The target is a PAS domain-containing protein from Rhodospirillales, possibly a single domain of it.

Target sequence: MENWRETCHPDVLAVLRYWEEKRGDRAMPARGDIDPAEIRRYLPHITLVDVVDDPRRYVYRLVGTQEVELRGYDPTGRAVGDAYFASSAEAALANYDEVCRIRAPLYVADPFQVVDRYVGEEDLFLPLSSDGERVTMILVFSIATDLHQAPPFGM

Starting binder sequence: MDLLEEIRDKFIDIIELGAEEIYEDGGDDKEPLLEAFLDLLLEAFEILAKLLGDDDDYFIDEFKDFIKWMKDYFSDDDDDDAERYFRRRRRR

Predicted structure:
Amino acid sequence: MENWRETCHPDVLAVLRYWEEKRGDRAMPARGDIDPAEIRRYLPHITLVDVVDDPRRYVYRLVGTQEVELRGYDPTGRAVGDAYFASSAEAALANYDEVCRIRAPLYVADPFQVVDRYVGEEDLFLPLSSDGERVTMILVFSIATDLHQAPPFGM
Amino acid sequence: MDLLEEIRDKFIDIIELGAEEIYEDGGDDKEPLLEAFLDLLLEAFEILAKLLGDDDDYFIDEFKDFIKWMKDYFSDDDDDDAERYFRRRRRR
Repeated sequence: MENWRETCHPDVLAVLRYWEEKRGDRAMPARGDIDPAEIRRYLPHITLVDVVDDPRRYVYRLVGTQEVELRGYDPTGRAVGDAYFASSAEAALANYDEVCRIRAPLYVADPFQVVDRYVGEEDLFLPLSSDGERVTMILVFSIATDLHQAPPFGM
Repeated sequence: MDLLEEIRDKFIDIIELGAEEIYEDGGDDKEPLLEAFLDLLLEAFEILAKLLGDDDDYFIDEFKDFIKWMKDYFSDDDDDDAERYFRRRRRR
């Protein structure tokens, strides 16, 4: 319970360990430190989000093909608050705000309902920085699993 | 299949070498040159995947998304990141 790294999906752990390797002894890696060839099998489930200094705050920059298919549209270029894929805009924005505040990985496991089924989703938010100080981009890796039962009460 | 995986790996090698050359030598036209280069290689890869009978696989999505990432590196907003990426991948 205290360490999601022991219970998360193995791919979440693999992406986290890649980010940690590229970070080295810095607080955060830069976008340019991430080599898409080295993580190509995860790319369809990766979303890149720009952190911008205007009212939009977070703007979809690049959305992996499988994440586009799950949404049914490509939100690239839109503000996260306008085109989120979560239980609410507040929930989505809170996660981006939190990873920007802590400047470290954030793991979220929130089930939600999609039309005819209940979906378990694990999201890993990984901060990236061009100057080593502030978060300038967020890499999100998402894994959805099909949960065949009703969501737990209070979730 | 193994053959499509070998083809993908060769296409990735070609893309990385060609994108680096376009980035370094393309001047004011580097972004449209890179775009055309990547679009042609994606089209060629998709044709080859269809010929091999495997054009709807997650494997194709991996390559499509690799192309998206390479295109993104030439975004005007990420000049420092593109420079860092290609500098780090420079051959020894």

All structures and outcomes below were predicted by a model, and none was verified by measurement.

## Mutant 1

The binder's replacements were aspartate 9 to phenylalanine, lysine 68 to glycine and aspartate 81 to tyrosine. On the target, Asp9 had formed a salt bridge with Arg40, Lys68 had touched Leu62 and the Val63 backbone, and Asp81 had met Arg31.

The mutant ranked worse than the starting design. Phe9 lay against Arg40 but could not balance its charge, while Gly68 and Tyr81 only grazed the target. Any of these changes may have contributed.

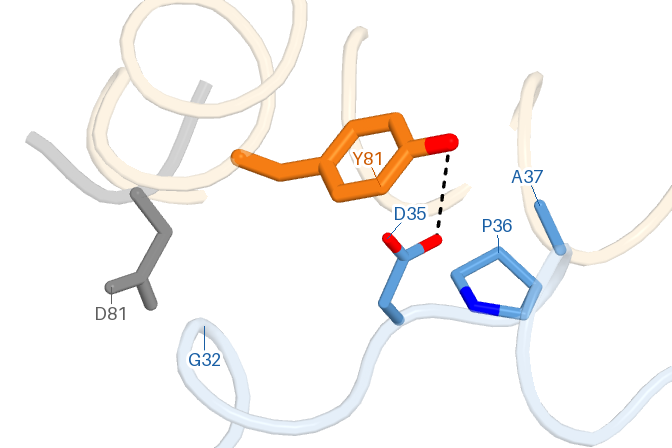
Aspartate 81 to tyrosine, overlaid near target Gly32, Asp35 and Pro36, with the old side chain gray, the new orange and the target blue. These views use one predicted model apiece and draw its polar contacts as dashes; some don't hold up in repeat predictions, and the text doesn't count them.

## Mutant 2

Binder aspartate 65 went to serine and arginine 84 to tyrosine. Asp65, in helix 3, had packed against target Leu43 and Gly64 and hydrogen-bonded to Thr65; Arg84 had touched target Ala30 and Gly32.

A predicted loss followed. Ser65 kept the hydrogen bonds but left Gly64, and Tyr84 left Ala30. Serine may have been too short, although its effect was not isolated.

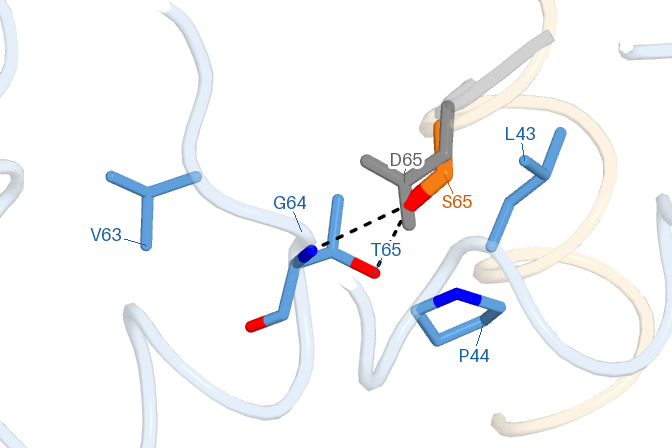
Aspartate 65 to serine, beside target Leu43, Gly64 and Thr65.

## Mutant 3

Binder tyrosine 73 became phenylalanine and arginine 88 became asparagine. Both had hydrogen-bonded to the target backbone, Tyr73 at Arg31 and Ile34, Arg88 at Gly32 and Asp33.

The ranking held steady. Phe73 still packed on Arg31 and Pro36, and Asn88 made only glancing contact, suggesting that those hydrogen bonds were dispensable.

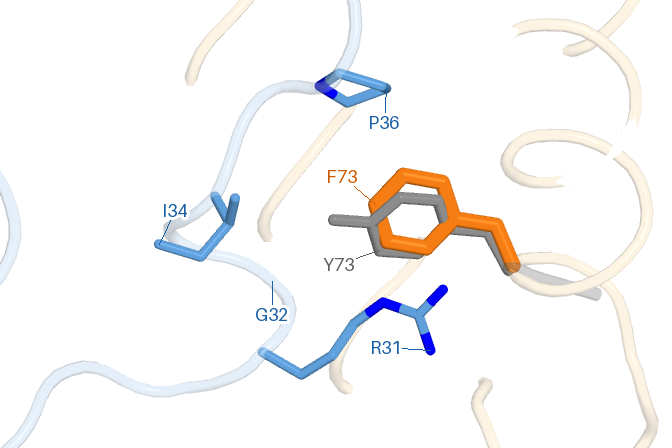
Tyrosine 73 to phenylalanine, with target Arg31, Ile34 and Pro36.

## Mutant 4

This mutant took isoleucine 12 to glutamate, tyrosine 85 to methionine and arginine 89 to glutamine. Ile12 had brushed target Ala37 and Arg40, while Tyr85 and Arg89, in helix 4, had bonded to target Asp35.

There was no clear predicted change. Met85 and Gln89 lost contact, and Glu12 displaced binder Asp9 as the salt-bridge partner of Arg40. The bonds to Asp35 apparently mattered little.

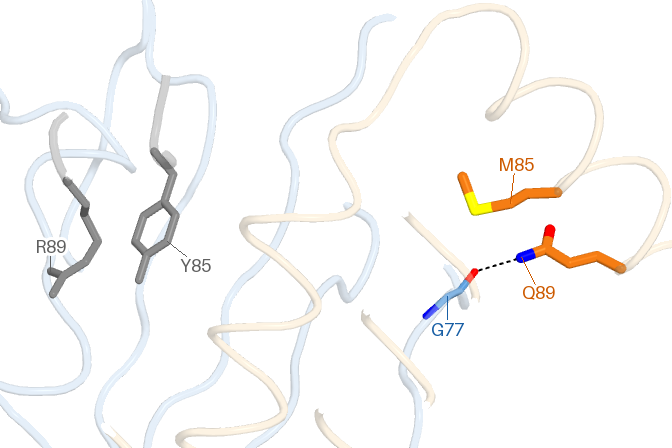
Tyrosine 85 to methionine and arginine 89 to glutamine, overlaid, with target Gly77.

## Mutant 5

The binder changed from arginine 8 to glutamate, aspartate 61 to asparagine and arginine 84 to proline. Arg8 had sat against the like-charged target Arg40, Asp61 had hydrogen-bonded to target Gln66 near Glu69, and Arg84 had touched target Ala30 and Gly32.

It ranked about the same. Glu8 gained a salt bridge with Arg40, but Asn61 retained only target Thr65 and Pro84 had no lasting contact. These effects may have cancelled.

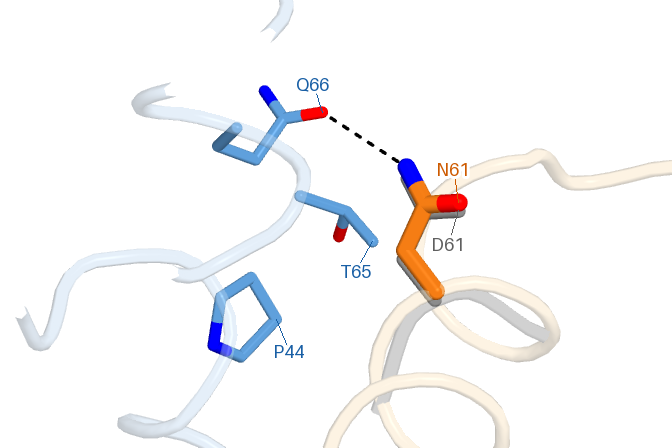
Aspartate 61 to asparagine, near target Pro44, Thr65 and Gln66.

## Mutant 6

The replacements were glutamate 16 to aspartate and lysine 68 to valine. Glu16 had lain near the like-charged target Asp35, and Lys68 against target Leu62 and the Val63 backbone.

Neither gain nor loss was predicted. Asp16 made no stable contact, and Val68 kept the Leu62 packing, so lysine's amino group seemed unnecessary.

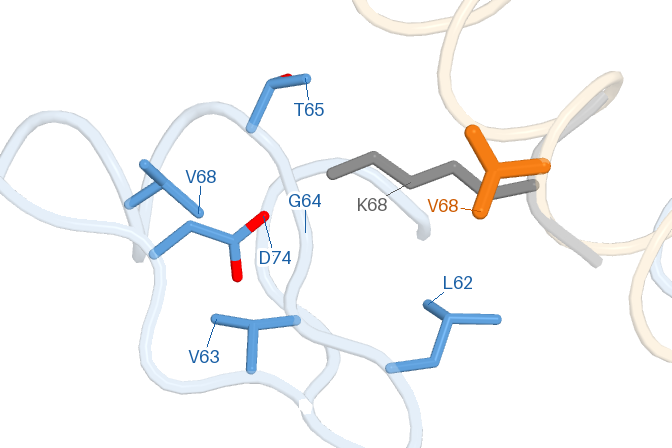
Lysine 68 to valine, beside target Leu62 and Val63.

## Mutant 7

Binder phenylalanine 66 became valine, aspartate 72 became glutamate and aspartate 78 became glutamate. Phe66 had covered target Pro36 and Ala37. Both aspartates had paired with target Arg61, and Asp72 also with Arg31.

The combination ranked worse. Glu72 preserved its salt bridges, but Glu78 lost contact and Val66 reached only target Leu43. The missing ring or the broken ion pair could explain the loss.

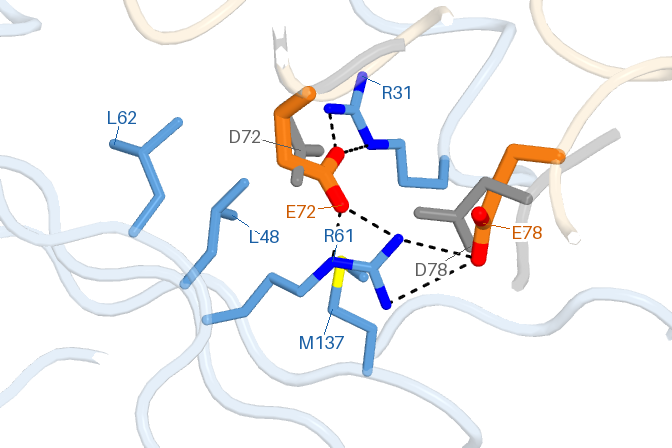
Aspartate 72 to glutamate and aspartate 78 to glutamate, with target Arg31, Arg61 and Leu62.

## Mutant 8

This mutant combined glutamate 16 to lysine, aspartate 65 to glutamate and lysine 68 to asparagine. On the target, the old residues had respectively neighboured Asp35, hydrogen-bonded to Thr65, and touched Leu62 and Val63.

Its rank was essentially unchanged. Lys16 formed a salt bridge with Asp35, Glu65 kept its packing without the hydrogen bonds, and Asn68 grazed Leu62. The new ion pair may have offset the lost bonds.

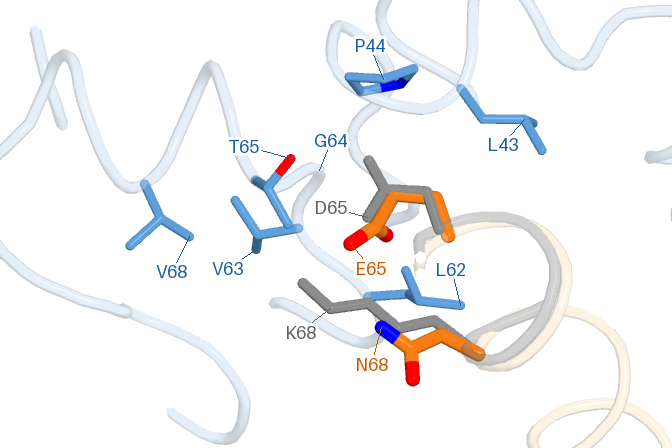
Aspartate 65 to glutamate and lysine 68 to asparagine, near target Leu43, Leu62 and Thr65.

## Mutant 9

Binder aspartate 65 went to histidine and phenylalanine 66 to leucine. These neighbours had rested on target Leu43, Gly64 and Thr65, and on Pro36 and Ala37, respectively.

The predicted loss was large. His65 hydrogen-bonded to the Leu43 backbone and abandoned Thr65, while Leu66 touched Pro36 and Leu43 but not Ala37. Changing both shapes probably spoiled a close fit.

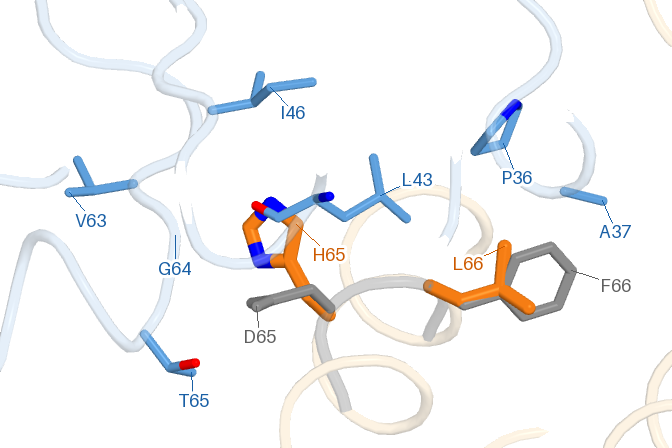
Aspartate 65 to histidine and phenylalanine 66 to leucine, with target Pro36, Ala37, Leu43 and Thr65.

## Mutant 10

The replacements were arginine 8 to valine, aspartate 61 to serine and tyrosine 73 to leucine. Arg8 and Asp61 had faced like charges, target Arg40 and Glu69, and Tyr73 had bonded to the target backbone at Arg31 and Ile34.

This mutant ranked better and became the best design so far. Val8 packed on Arg40, which gained a salt bridge with binder Glu62. Ser61 kept a hydrogen bond to target Gln66, and Leu73 touched only Arg31. Reduced repulsion may have helped, but mutant 5 had removed the same like charges without a gain.

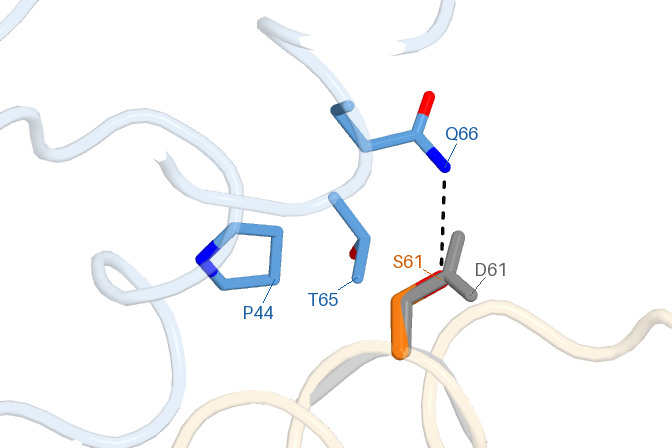
Aspartate 61 to serine, near target Pro44, Thr65 and Gln66.

## Mutant 11

On this new base, aspartate 9 became glutamate, tyrosine 58 became leucine and phenylalanine 59 became methionine. Asp9 had paired with target Arg40, which Phe59 had brushed. Tyr58 had contacted target Arg41, Pro44, His45 and Gln66.

It ranked level with the best design so far. Leu58 lost contact, and Glu9 and Met59 only skimmed Arg40. Binder Glu5 took up a salt bridge there, perhaps compensating.

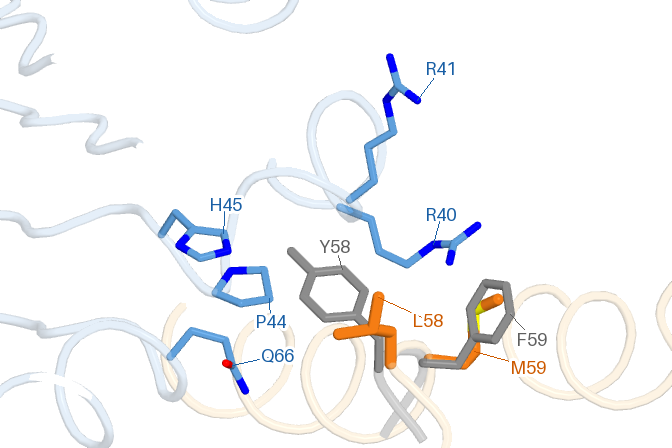
Tyrosine 58 to leucine and phenylalanine 59 to methionine, by target Arg40, Arg41, Pro44 and His45.

## Mutant 12

Binder leucine 4 went to isoleucine and arginine 88 to asparagine. Leu4 had made no lasting contact, and Arg88 had packed on target Asp33.

A predicted gain made this the best design so far. Asn88 hydrogen-bonded to Asp33, Ile4 stayed off the target, and binder Arg89 lost its salt bridge with target Asp35. The new bond, absent with the same asparagine in mutant 3, may have helped, though an indirect effect of Ile4 remained possible.

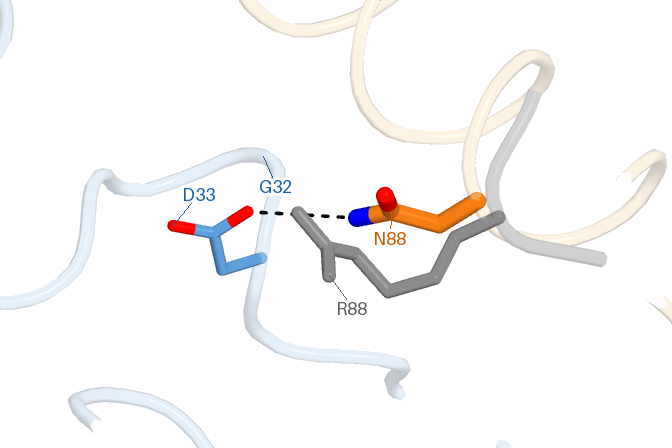
Arginine 88 to asparagine, beside target Gly32 and Asp33.

## Mutant 13

The next replacements were isoleucine 47 to glutamate, glutamate 62 to glutamine and aspartate 72 to serine. Ile47 had no steady target partner. Glu62 had formed a salt bridge with target Arg40, and Asp72 with target Arg31 and Arg61.

The ranking did not appreciably move. Glu47 stayed clear, while Gln62 and Ser72 held the same arginines through hydrogen bonds, which apparently substituted for the ion pairs.

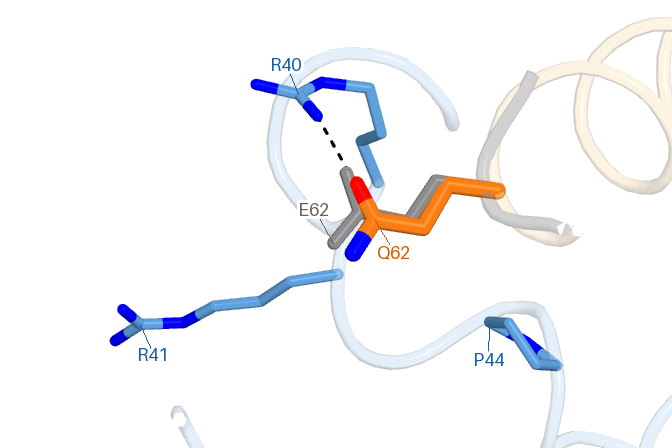
Glutamate 62 to glutamine, with target Arg40, Arg41 and Pro44.

## Mutant 14

This mutant took aspartate 9 to glycine, glutamate 16 to glutamine and glutamate 62 to lysine. Asp9 and Glu62 had both paired with target Arg40, and Glu16 had neighboured target Asp35.

It ranked worse than the best design so far. Gly9 lost contact, Gln16 grazed the target, and Lys62 retained only target Pro44. Arg40 had probably been left short of acidic partners, with a positive charge added nearby.

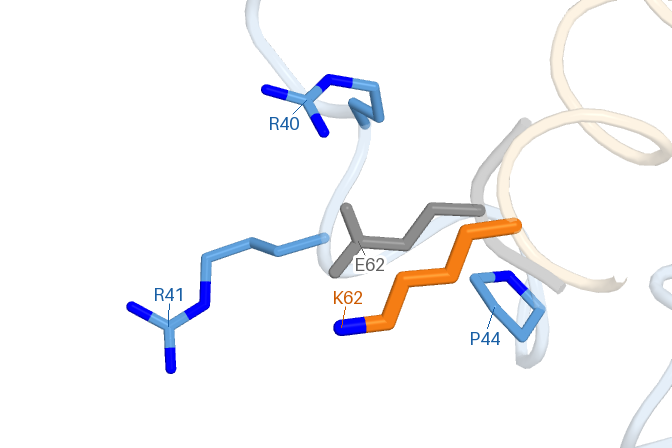
Glutamate 62 to lysine, near target Arg40, Arg41 and Pro44.

## Mutant 15

Binder leucine 73 became lysine, arginine 84 became tryptophan and tyrosine 85 became methionine. On the target, Leu73 had touched Arg31, Arg84 had met Ala30, Gly32 and Asp33, and Tyr85 had covered Asp35 and Pro36.

The mutant ranked far worse, and the model could not place it reliably, so no contacts could explain the result. Lysine beside Arg31 or tryptophan's bulk were plausible causes, since Met85 had been tolerated in mutant 4.

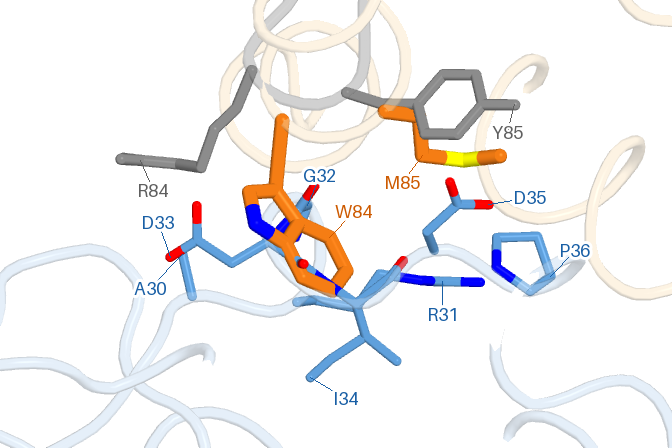
Arginine 84 to tryptophan and tyrosine 85 to methionine, laid onto the earlier pose near target Ala30, Gly32, Asp35 and Pro36.

## What the predictions favor

Mutant 12 was the best overall, carrying Ile4, Val8, Ser61, Leu73 and Asn88. It ranked better than the start, with a confidently predicted interface.

Final binder sequence: MDLIEEIVDKFIDIIELGAEEIYEDGGDDKEPLLEAFLDLLLEAFEILAKLLGDDDDYFISEFKDFIKWMKDLFSDDDDDDAERYFRNRRRR

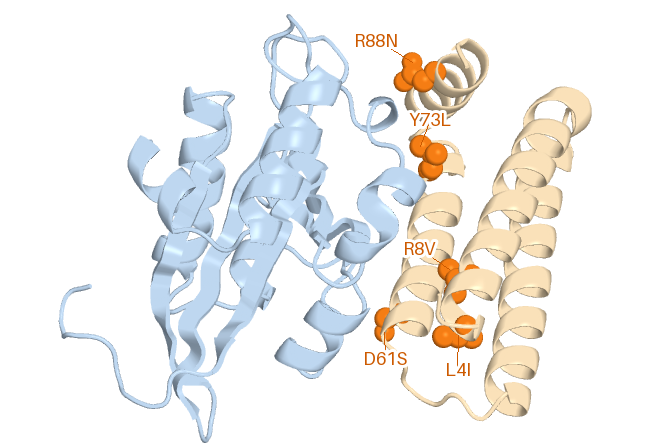
The final complex, with the target pale blue, the binder pale orange and the replaced side chains as orange spheres.

Binder helix 3 carried most of the interface. The predictions favor an acid at 65 against target Leu43, Gly64 and Thr65, and phenylalanine at 66 over Pro36 and Ala37. Trp69, never replaced, lay among the target's nonpolar Ile34, Pro36, Leu43, Leu48 and Leu62.

The target's Arg40, Arg31 and Arg61 suited acidic or neutral hydrogen-bonding partners at binder positions 62 and 72, supported by acids at 9 and 78. The gains came with uncharged residues at 8, 61 and 88 and leucine at 73, although no replacement was tested alone.

The predictions argue against lysine at binder positions 62 or 73 near these arginines, stripping acids from around target Arg40, and a smaller side chain at 66.